# Fitting a minibinder to a DMP19 family protein

The starting design is a 90-residue minibinder that lays a beta sheet across the helices of its target, a DMP19 family protein from Bacteroidota. All structures and outcomes here are computed predictions, untested by experiment.

Target sequence: MTAEQIINQFYVKALEGLKDEWLTAETSQWYDYIMALPEKERFTYMIMVMQEQVFNGGFHQYFSNTYGRFVFETISALKQIGAIQHAALLEQVLQTINKKNDPPKIFREKVAAKNFDSSFNSDEVEDKLEDLVSEYIDLDEDEIFKLLGKYLAS

Starting design: MELFEEVKDLEIKKIGNQTVFKARLGDYEVILSFAKSKKGKARYMLLLKSPDKGTSYFLFLKIEKNLDDATDEEILEVLLEKAVEFLESQ

In silico complex, binder last:
């Protein structure tokens, strides 16, 4: 079974109980559902939606579409599968957005509400996030899928 | 050829250093992403979603052709060819 096939199996499994109305609501139901998933499904979901958002519209889109509510758990998941450079980049992304250093619960709730600091749409933040996307592209893309696939097969 | 005759609702977006193609290919919703770093390293991502089959595929495409000077249409053609090859192998 290829890494892609294994990843797809766990990703589809994660989606089975996910309700579309949770994705557009300000409620905690989306976050609570994903956090309650078995670890393999949870890690797969968080990493793959981050990849989709980054390669669709960069890290700025990751937060403005509110997927950034998972950022702390996604950093942890990346470290646990051994994607250390990806985790470090996502930490820099987090520091760029969470300048006030809000605790995880507060930050997650602000992202879910699209309650961003006024600097979120500034040239400074947008340019920094684009630089971080450029650095992300320079990482070994195969490594993140290989590491996730290896973790899922264990 | 047949590939392009089956592509519907094509949308092309440019966001920073990224070009994103969104379309329908048969029963699949397709997102093809081309991103290039400041150092010139290129990434090609394929996302396929099939609502009817309840499946999604995420993969980086291996592109051997040099696309540094390619038009968006040329890039799309190469990426769609890879997407069809992947679907046919499933």
């Amino acid at each position: 079974m290829t890494a892609e096939q294994i990843i797809n199996q766990f990703y589809v499994k994660a989606l089975e109980g996910l309700k579309d109305e949770w994705l557009t609501a300000e409620t905690s139901q989306w976050y609570d559902y994903i956090m309650a998933l078995p670890e393999k499904e949870r890690f797969t979901y968080m990493i793959m939606v981050m990849q989709e958002q980054v390669f669709n519209g960069g890290f700025h889109q990751y937060f403005s579409n509110t997927y950034g509510r998972f950022v702390f758990e996604t950093i942890s998941a990346l470290k646990q599968i051994g994607a250390i450079q990806h985790a470090a980049l996502l930490e820099q992304v987090l520091q760029t957005i969470n300048k006030k250093n809000d605790p995880p619960k507060i930050f997650r709730e602000k992202v879910a509400a699209k309650n961003f600091d006024s600097s979120f749409n500034s040239d400074e933040v947008e340019d920094k996030l684009e630089d971080l996307v450029s650095e992300y592209i320079d990482l070994d893309e195969d490594e993140i899928f290989k590491l996730l696939g290896k973790y899922l097969a264990s | 050829m047949e590939l392009f005759e089956e592509v519907k609702d094509l949308e092309i977006k440019k966001i920073g250093n990224q070009t994103v193609f969104k379309a329908r290919l048969g029963d699949y919703e397709v997102i093809l992403s081309f991103a290039k770093s400041k150092k010139g390293k290129a990434r090609y991502m394929l996302l396929l979603k099939s609502p009817d089959k309840g499946t999604s595929y995420f993969l980086f495409l291996k592109i051997e052709k040099n696309l540094d000077d390619a038009t968006d249409e040329e890039i799309l053609e190469v990426l769609l060819e890879k997407a069809v090859e992947f679907l046919e192998s499933q």

In the middle of the interface, binder residues Ser33, Ala35, Met45 and Phe60 gather around target Phe55. On one side, the binder segment from Ser37 to Arg43 meets target Ile137 and its acidic neighbours. On the other, the binder's fifth strand runs along target Glu4, Asn8 and Tyr11.

## Phe60→His

Binder Phe60 sits in the loop after the fifth strand, against target Phe55, Glu141 and Phe145. Would the Phe60→His variant outcompete the starting design?

Prediction: No, it would plausibly lose.

Histidine gives up those partners for a hydrogen bond to target Asp142, and binder Ser33 loses its hold on target Phe55. A polar ring probably suits this partly aromatic surface less well.

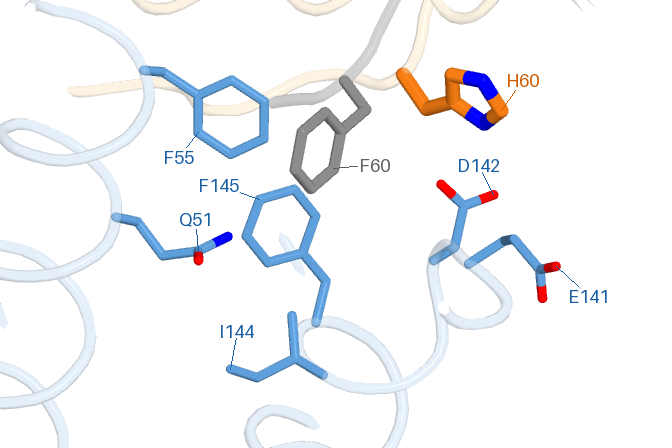
Phe60→His, with the old side chain gray, the new one orange, and target residues including Phe55, Asp142 and Phe145 blue. Only one of the repeated predictions is pictured each time, with dashes for its possible hydrogen bonds; only those that persist from model to model count as bonds in the text.

## Phe60→Ser

Serine removes the ring that meets target Phe55, Glu141 and Phe145 altogether. Is the Phe60→Ser variant predicted to improve on the starting design?

Prediction: No, it is a step backward.

Serine reaches only target Phe145, and binder Lys38 loses its salt bridge to target Asp131. Together, the histidine and serine results suggest that this position needs hydrophobic bulk.

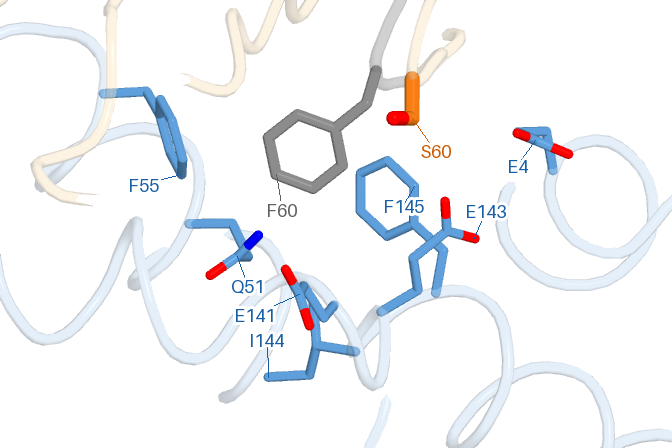
Phe60→Ser near target Phe55, Glu141 and Phe145.

## Leu59→Ile

Binder Leu59, on the fifth strand, rests against target Glu4. Does Leu59→Ile hurt binding?

Prediction: No, it helps greatly, and this variant becomes the best design so far.

Isoleucine itself only grazes Glu4, but its surroundings adjust. Binder Met45 gains target Gln51 and Glu52, and binder Tyr57 gains target Val12, while binder Phe60 leaves target Phe55 and Glu141. Beta-branched side chains favor strands, so the benefit may come from how the strand settles.

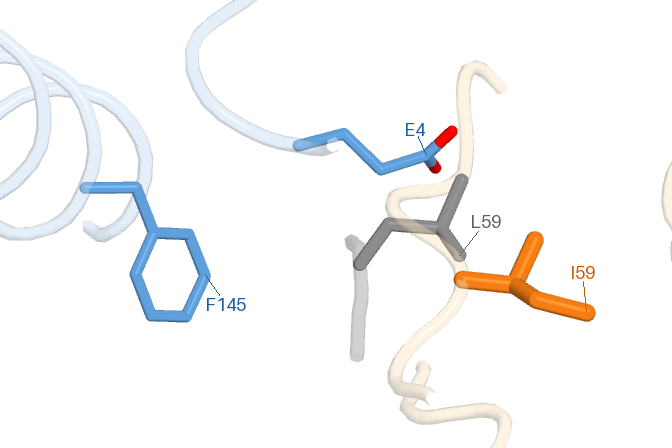
Leu59→Ile near target Glu4 and Phe145.

## Ser56→Met

Earlier on that strand, binder Ser56 touches target Tyr11. Ser56→Met: keep or toss?

Prediction: Toss; computed binding worsens sharply.

Methionine retains Tyr11 and reaches target Glu52, but the binder shifts, and its Ser33 and Ala35 lose contacts with target Phe55. The longer side chain may fit only by displacing the center of the interface.

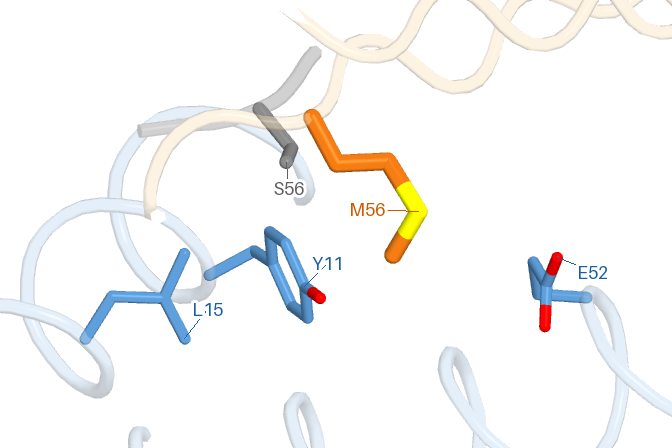
Ser56→Met near target Tyr11, Leu15 and Glu52.

## Phe58→Leu

Binder Phe58, also on the fifth strand, lies against target Tyr11, Met48 and Glu52, with a backbone hydrogen bond to Asn8. Can Phe58→Leu be regarded as beneficial for engaging the target?

Prediction: No, it is strongly detrimental.

Leucine keeps target Met48 and Glu52 and adds Gln51 and Phe145, but loses Tyr11 and Asn8. The broad aromatic ring seems to tie this strand to the target's first helix in a way leucine cannot.

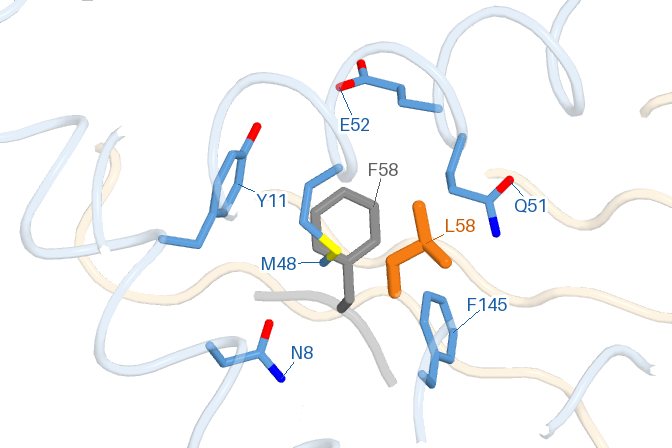
Phe58→Leu near target Asn8, Tyr11, Met48 and Glu52.

## Lys39→Tyr

Binder Lys39 sits in the loop between the third and fourth strands, touching target Asp138. Is the Lys39→Tyr variant worse at binding than the best design so far?

Prediction: Yes, it is expected to be far worse.

The binder adopts a different pose, with tyrosine hydrogen bonding to target Glu130 and lying against Asn56, Gly57, Gly58, Val133 and Ile137. These contacts apparently do not make up for abandoning the earlier arrangement. Losing a positive charge beside an acidic surface may also matter.

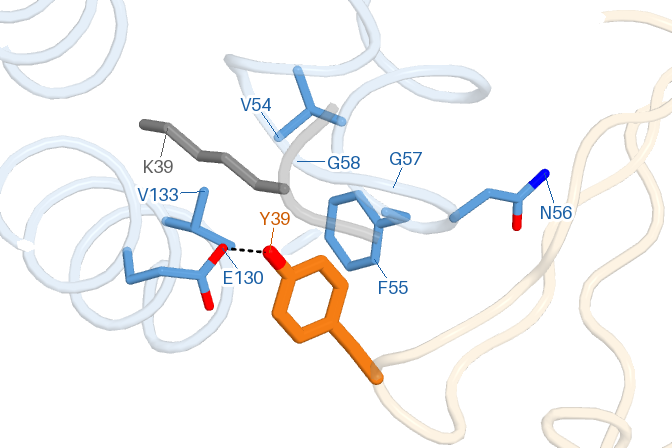
Lys39→Tyr near target Asn56, Glu130 and Val133, with the old binder overlaid on the new pose.

## Lys41→His

On the fourth strand, binder Lys41 leans on target Asp138 and hydrogen bonds to its backbone. Would the Lys41→His variant outcompete the best design so far?

Prediction: No, it would plausibly lose by a wide margin.

Histidine finds no stable partner, and binder Ala35 and Ser37 lose packing contacts too. Its stiff ring may be unable to maintain the link to Asp138 that helps seat this edge of the sheet.

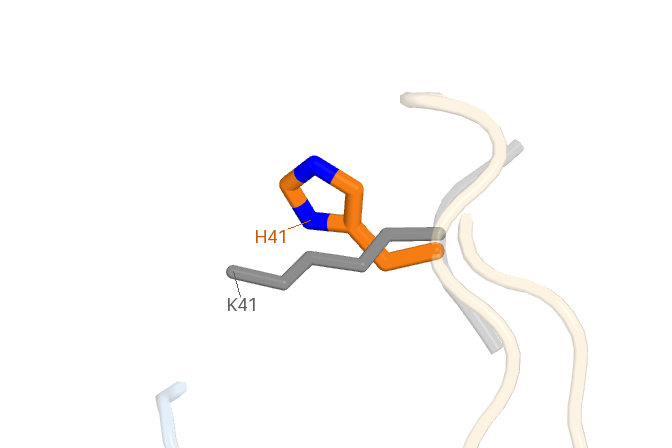
Lys41→His, with the old binder overlaid on the new pose.

## Ala35→Lys

Binder Ala35, on the third strand, tucks its methyl group against target Phe55 and Ile137. Is the Ala35→Lys variant predicted to be an improvement?

Prediction: No, it is a large step backward.

The binder can no longer be placed reliably, so there are no new contacts to interpret. A long, charged side chain probably has no room in this tight hydrophobic spot.

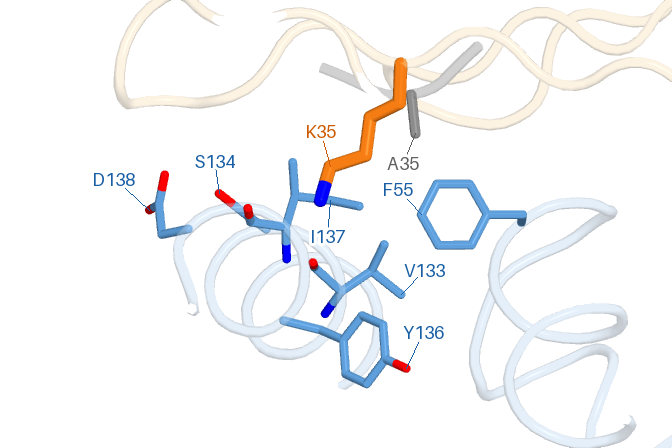
Ala35→Lys near target Phe55 and Ile137, with the variant overlaid on the earlier pose.

## Asn17→Leu

Binder Asn17, in the loop between the first two strands, makes no lasting contact with the target. Does Asn17→Leu hurt binding?

Prediction: No, it helps, and Leu17 joins Ile59 in the best design so far.

Leucine settles against target Glu130, Val133, Ser134 and Ile137. Binder Gln18 also gains target Phe55, and binder Ser33 gains a hydrogen bond to target Asn56, although binder Lys13 loses its own. The likely benefit is that an idle loop position now covers the hydrophobic surface of Val133 and Ile137.

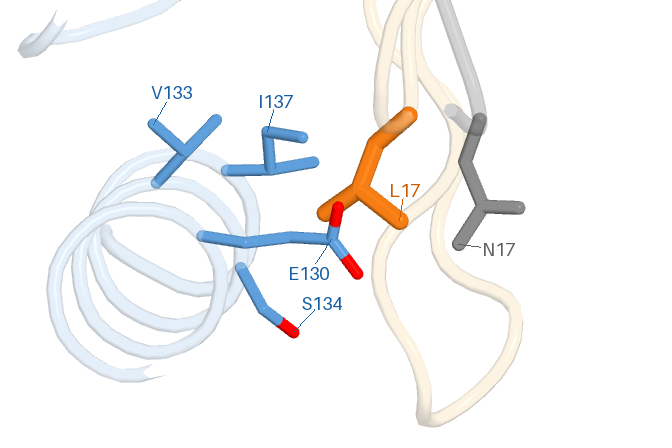
Asn17→Leu near target Glu130, Val133, Ser134 and Ile137.

## Phe58→Leu alongside Leu17

With Leu17 in place, binder Phe58 still meets target Asn8, Tyr11, Met48 and Glu52. Phe58→Leu in this setting: keep or toss?

Prediction: Toss; modelled binding worsens.

The backbone bond to Asn8 survives this time, but the side chain touches only Met48. Both leucine variants lose target Tyr11, and in both, binder Tyr57 lets go of target Val12. That points to packing along the first helix as the ring's contribution.

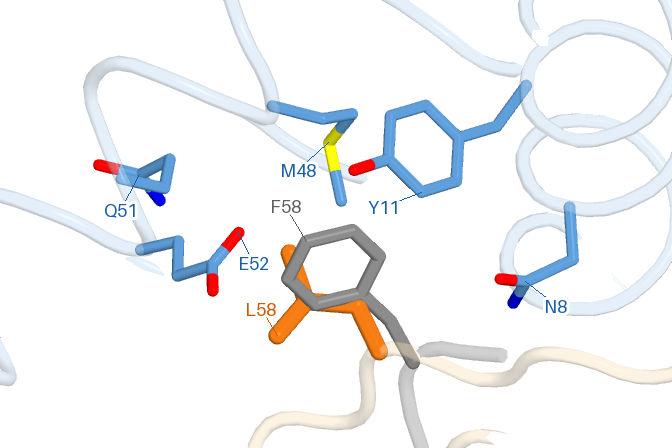
Phe58→Leu near target Asn8, Tyr11 and Met48.

## Lys41→Thr

Binder Lys41 still holds the backbone of target Asp138. Can Lys41→Thr be regarded as beneficial?

Prediction: No, it is inconsequential, so lysine stays.

Threonine also hydrogen bonds to Asp138, and it touches target Ile137. Set beside the histidine result, obtained before Leu17 was added, this suggests that staying attached to Asp138 matters more than carrying a positive charge.

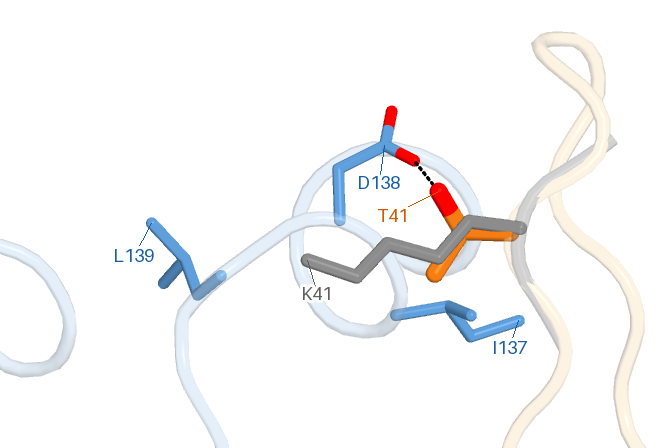
Lys41→Thr near target Ile137, Asp138 and Leu139.

## Ser37→Gln

At the end of the third strand, binder Ser37 fits against target Ser134 and Ile137 and hydrogen bonds to Asp138. Is the Ser37→Gln variant worse at binding than the best design so far?

Prediction: Yes, it is computed to be much worse.

No dependable arrangement of the complex emerges. Glutamine can form hydrogen bonds too, so its extra length is the likelier problem where the sheet approaches the target so closely.

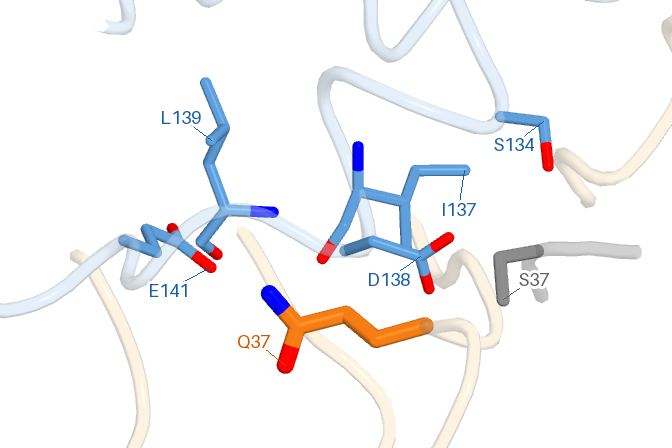
Ser37→Gln near target Ser134, Ile137 and Asp138, with the variant overlaid on the earlier pose.

## Lys49→Tyr

Binder Lys49, on the fourth strand, forms a salt bridge with target Glu52. Would the Lys49→Tyr variant outcompete the best design so far?

Prediction: Plausibly not; they look evenly matched, and lysine is retained.

The salt bridge disappears, and tyrosine makes no consistent contact in its place. The charge pair seems to contribute little, as is common when water competes for both partners.

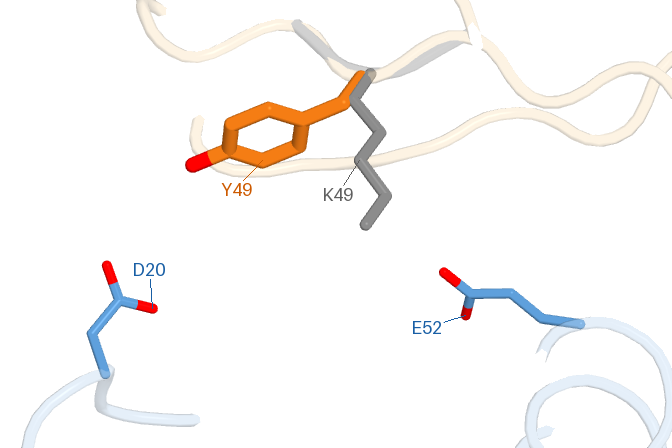
Lys49→Tyr near target Asp20 and Glu52.

## Met45→Leu

Midway along the fourth strand, binder Met45 covers target Gln51, Glu52 and Phe55. Is the Met45→Leu variant predicted to be an improvement?

Prediction: No, it is roughly equal, so methionine remains.

Leucine covers the same residues, though binder Ser33 drops its hydrogen bond to target Asn56. Either medium-sized hydrophobic side chain appears to fill this space.

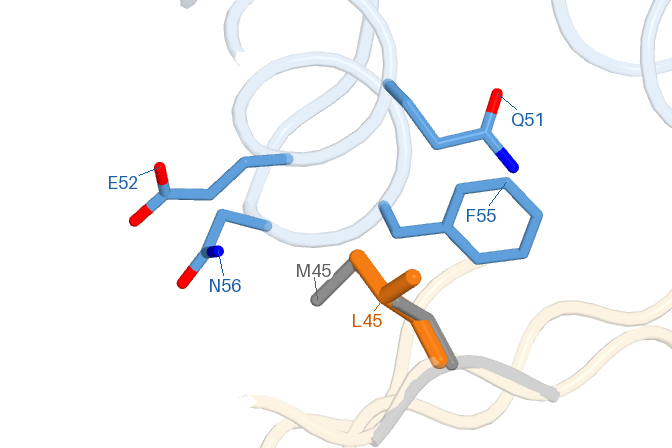
Met45→Leu near target Gln51, Glu52 and Phe55.

## Arg43→Lys

Binder Arg43, on the same strand, lies against target Phe55, Ile137 and Glu141. It also hydrogen bonds to the backbones of target Ile137 and Leu139 and forms a salt bridge with Glu141. Does Arg43→Lys hurt binding?

Prediction: No, expected binding is essentially unchanged, and arginine stays.

Lysine preserves the packing without the hydrogen bonds or salt bridge. The long side chain's coverage of the surface may therefore count for more than the bonds at its tip.

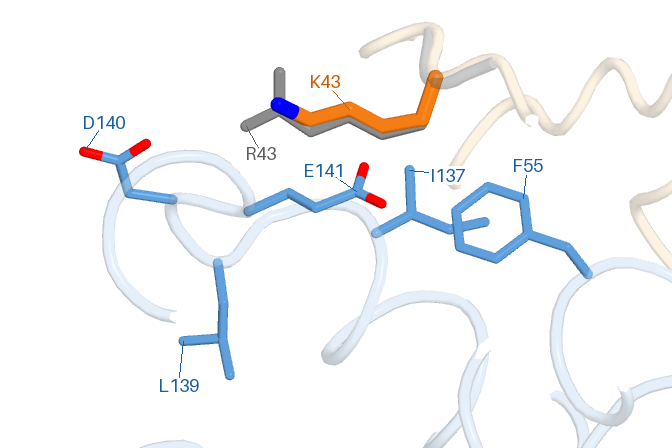
Arg43→Lys near target Phe55, Ile137, Leu139 and Glu141.

## The final design

The best design overall carries Leu59→Ile + Asn17→Leu. It is predicted to bind far better than the starting design, and its interface is modelled with confidence.

Final sequence: MELFEEVKDLEIKKIGLQTVFKARLGDYEVILSFAKSKKGKARYMLLLKSPDKGTSYFIFLKIEKNLDDATDEEILEVLLEKAVEFLESQ

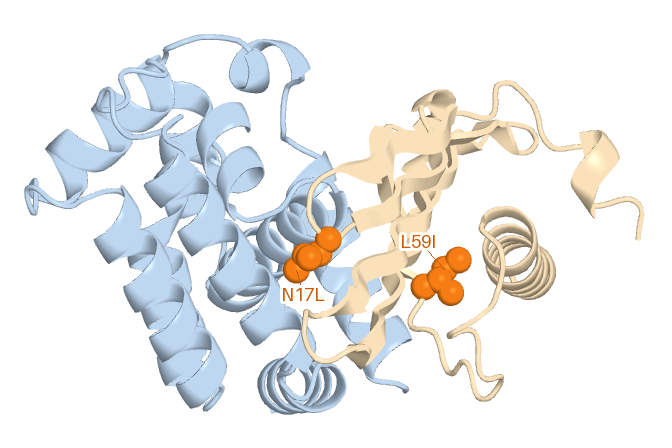
The final complex, with the target pale blue, the binder pale orange, and the changed side chains Leu17 and Ile59 as orange spheres.

## What this target wants from a binder

The predictions favor a sheet that sits close over target Phe55 and Ile137. That calls for small side chains at binder positions 35 and 37, with leucine at 17 extending the hydrophobic cover to target Val133. Along the target's first helix, they favor a small residue at binder position 56, an aromatic ring at 58, beta-branched isoleucine at 59 and hydrophobic bulk at 60.

The binder's fourth strand offers more freedom. Position 41 accepts lysine or threonine, both of which hold target Asp138. Position 43 accepts arginine or lysine, 45 accepts methionine or leucine, and the salt bridge at 49 looks dispensable.

The replacements to avoid are long side chains at binder positions 35, 37 and 56, tyrosine at 39, histidine at 41, leucine at 58 and polar residues at 60. New contacts appear to pay off when they extend the existing fit without pushing the sheet out of place.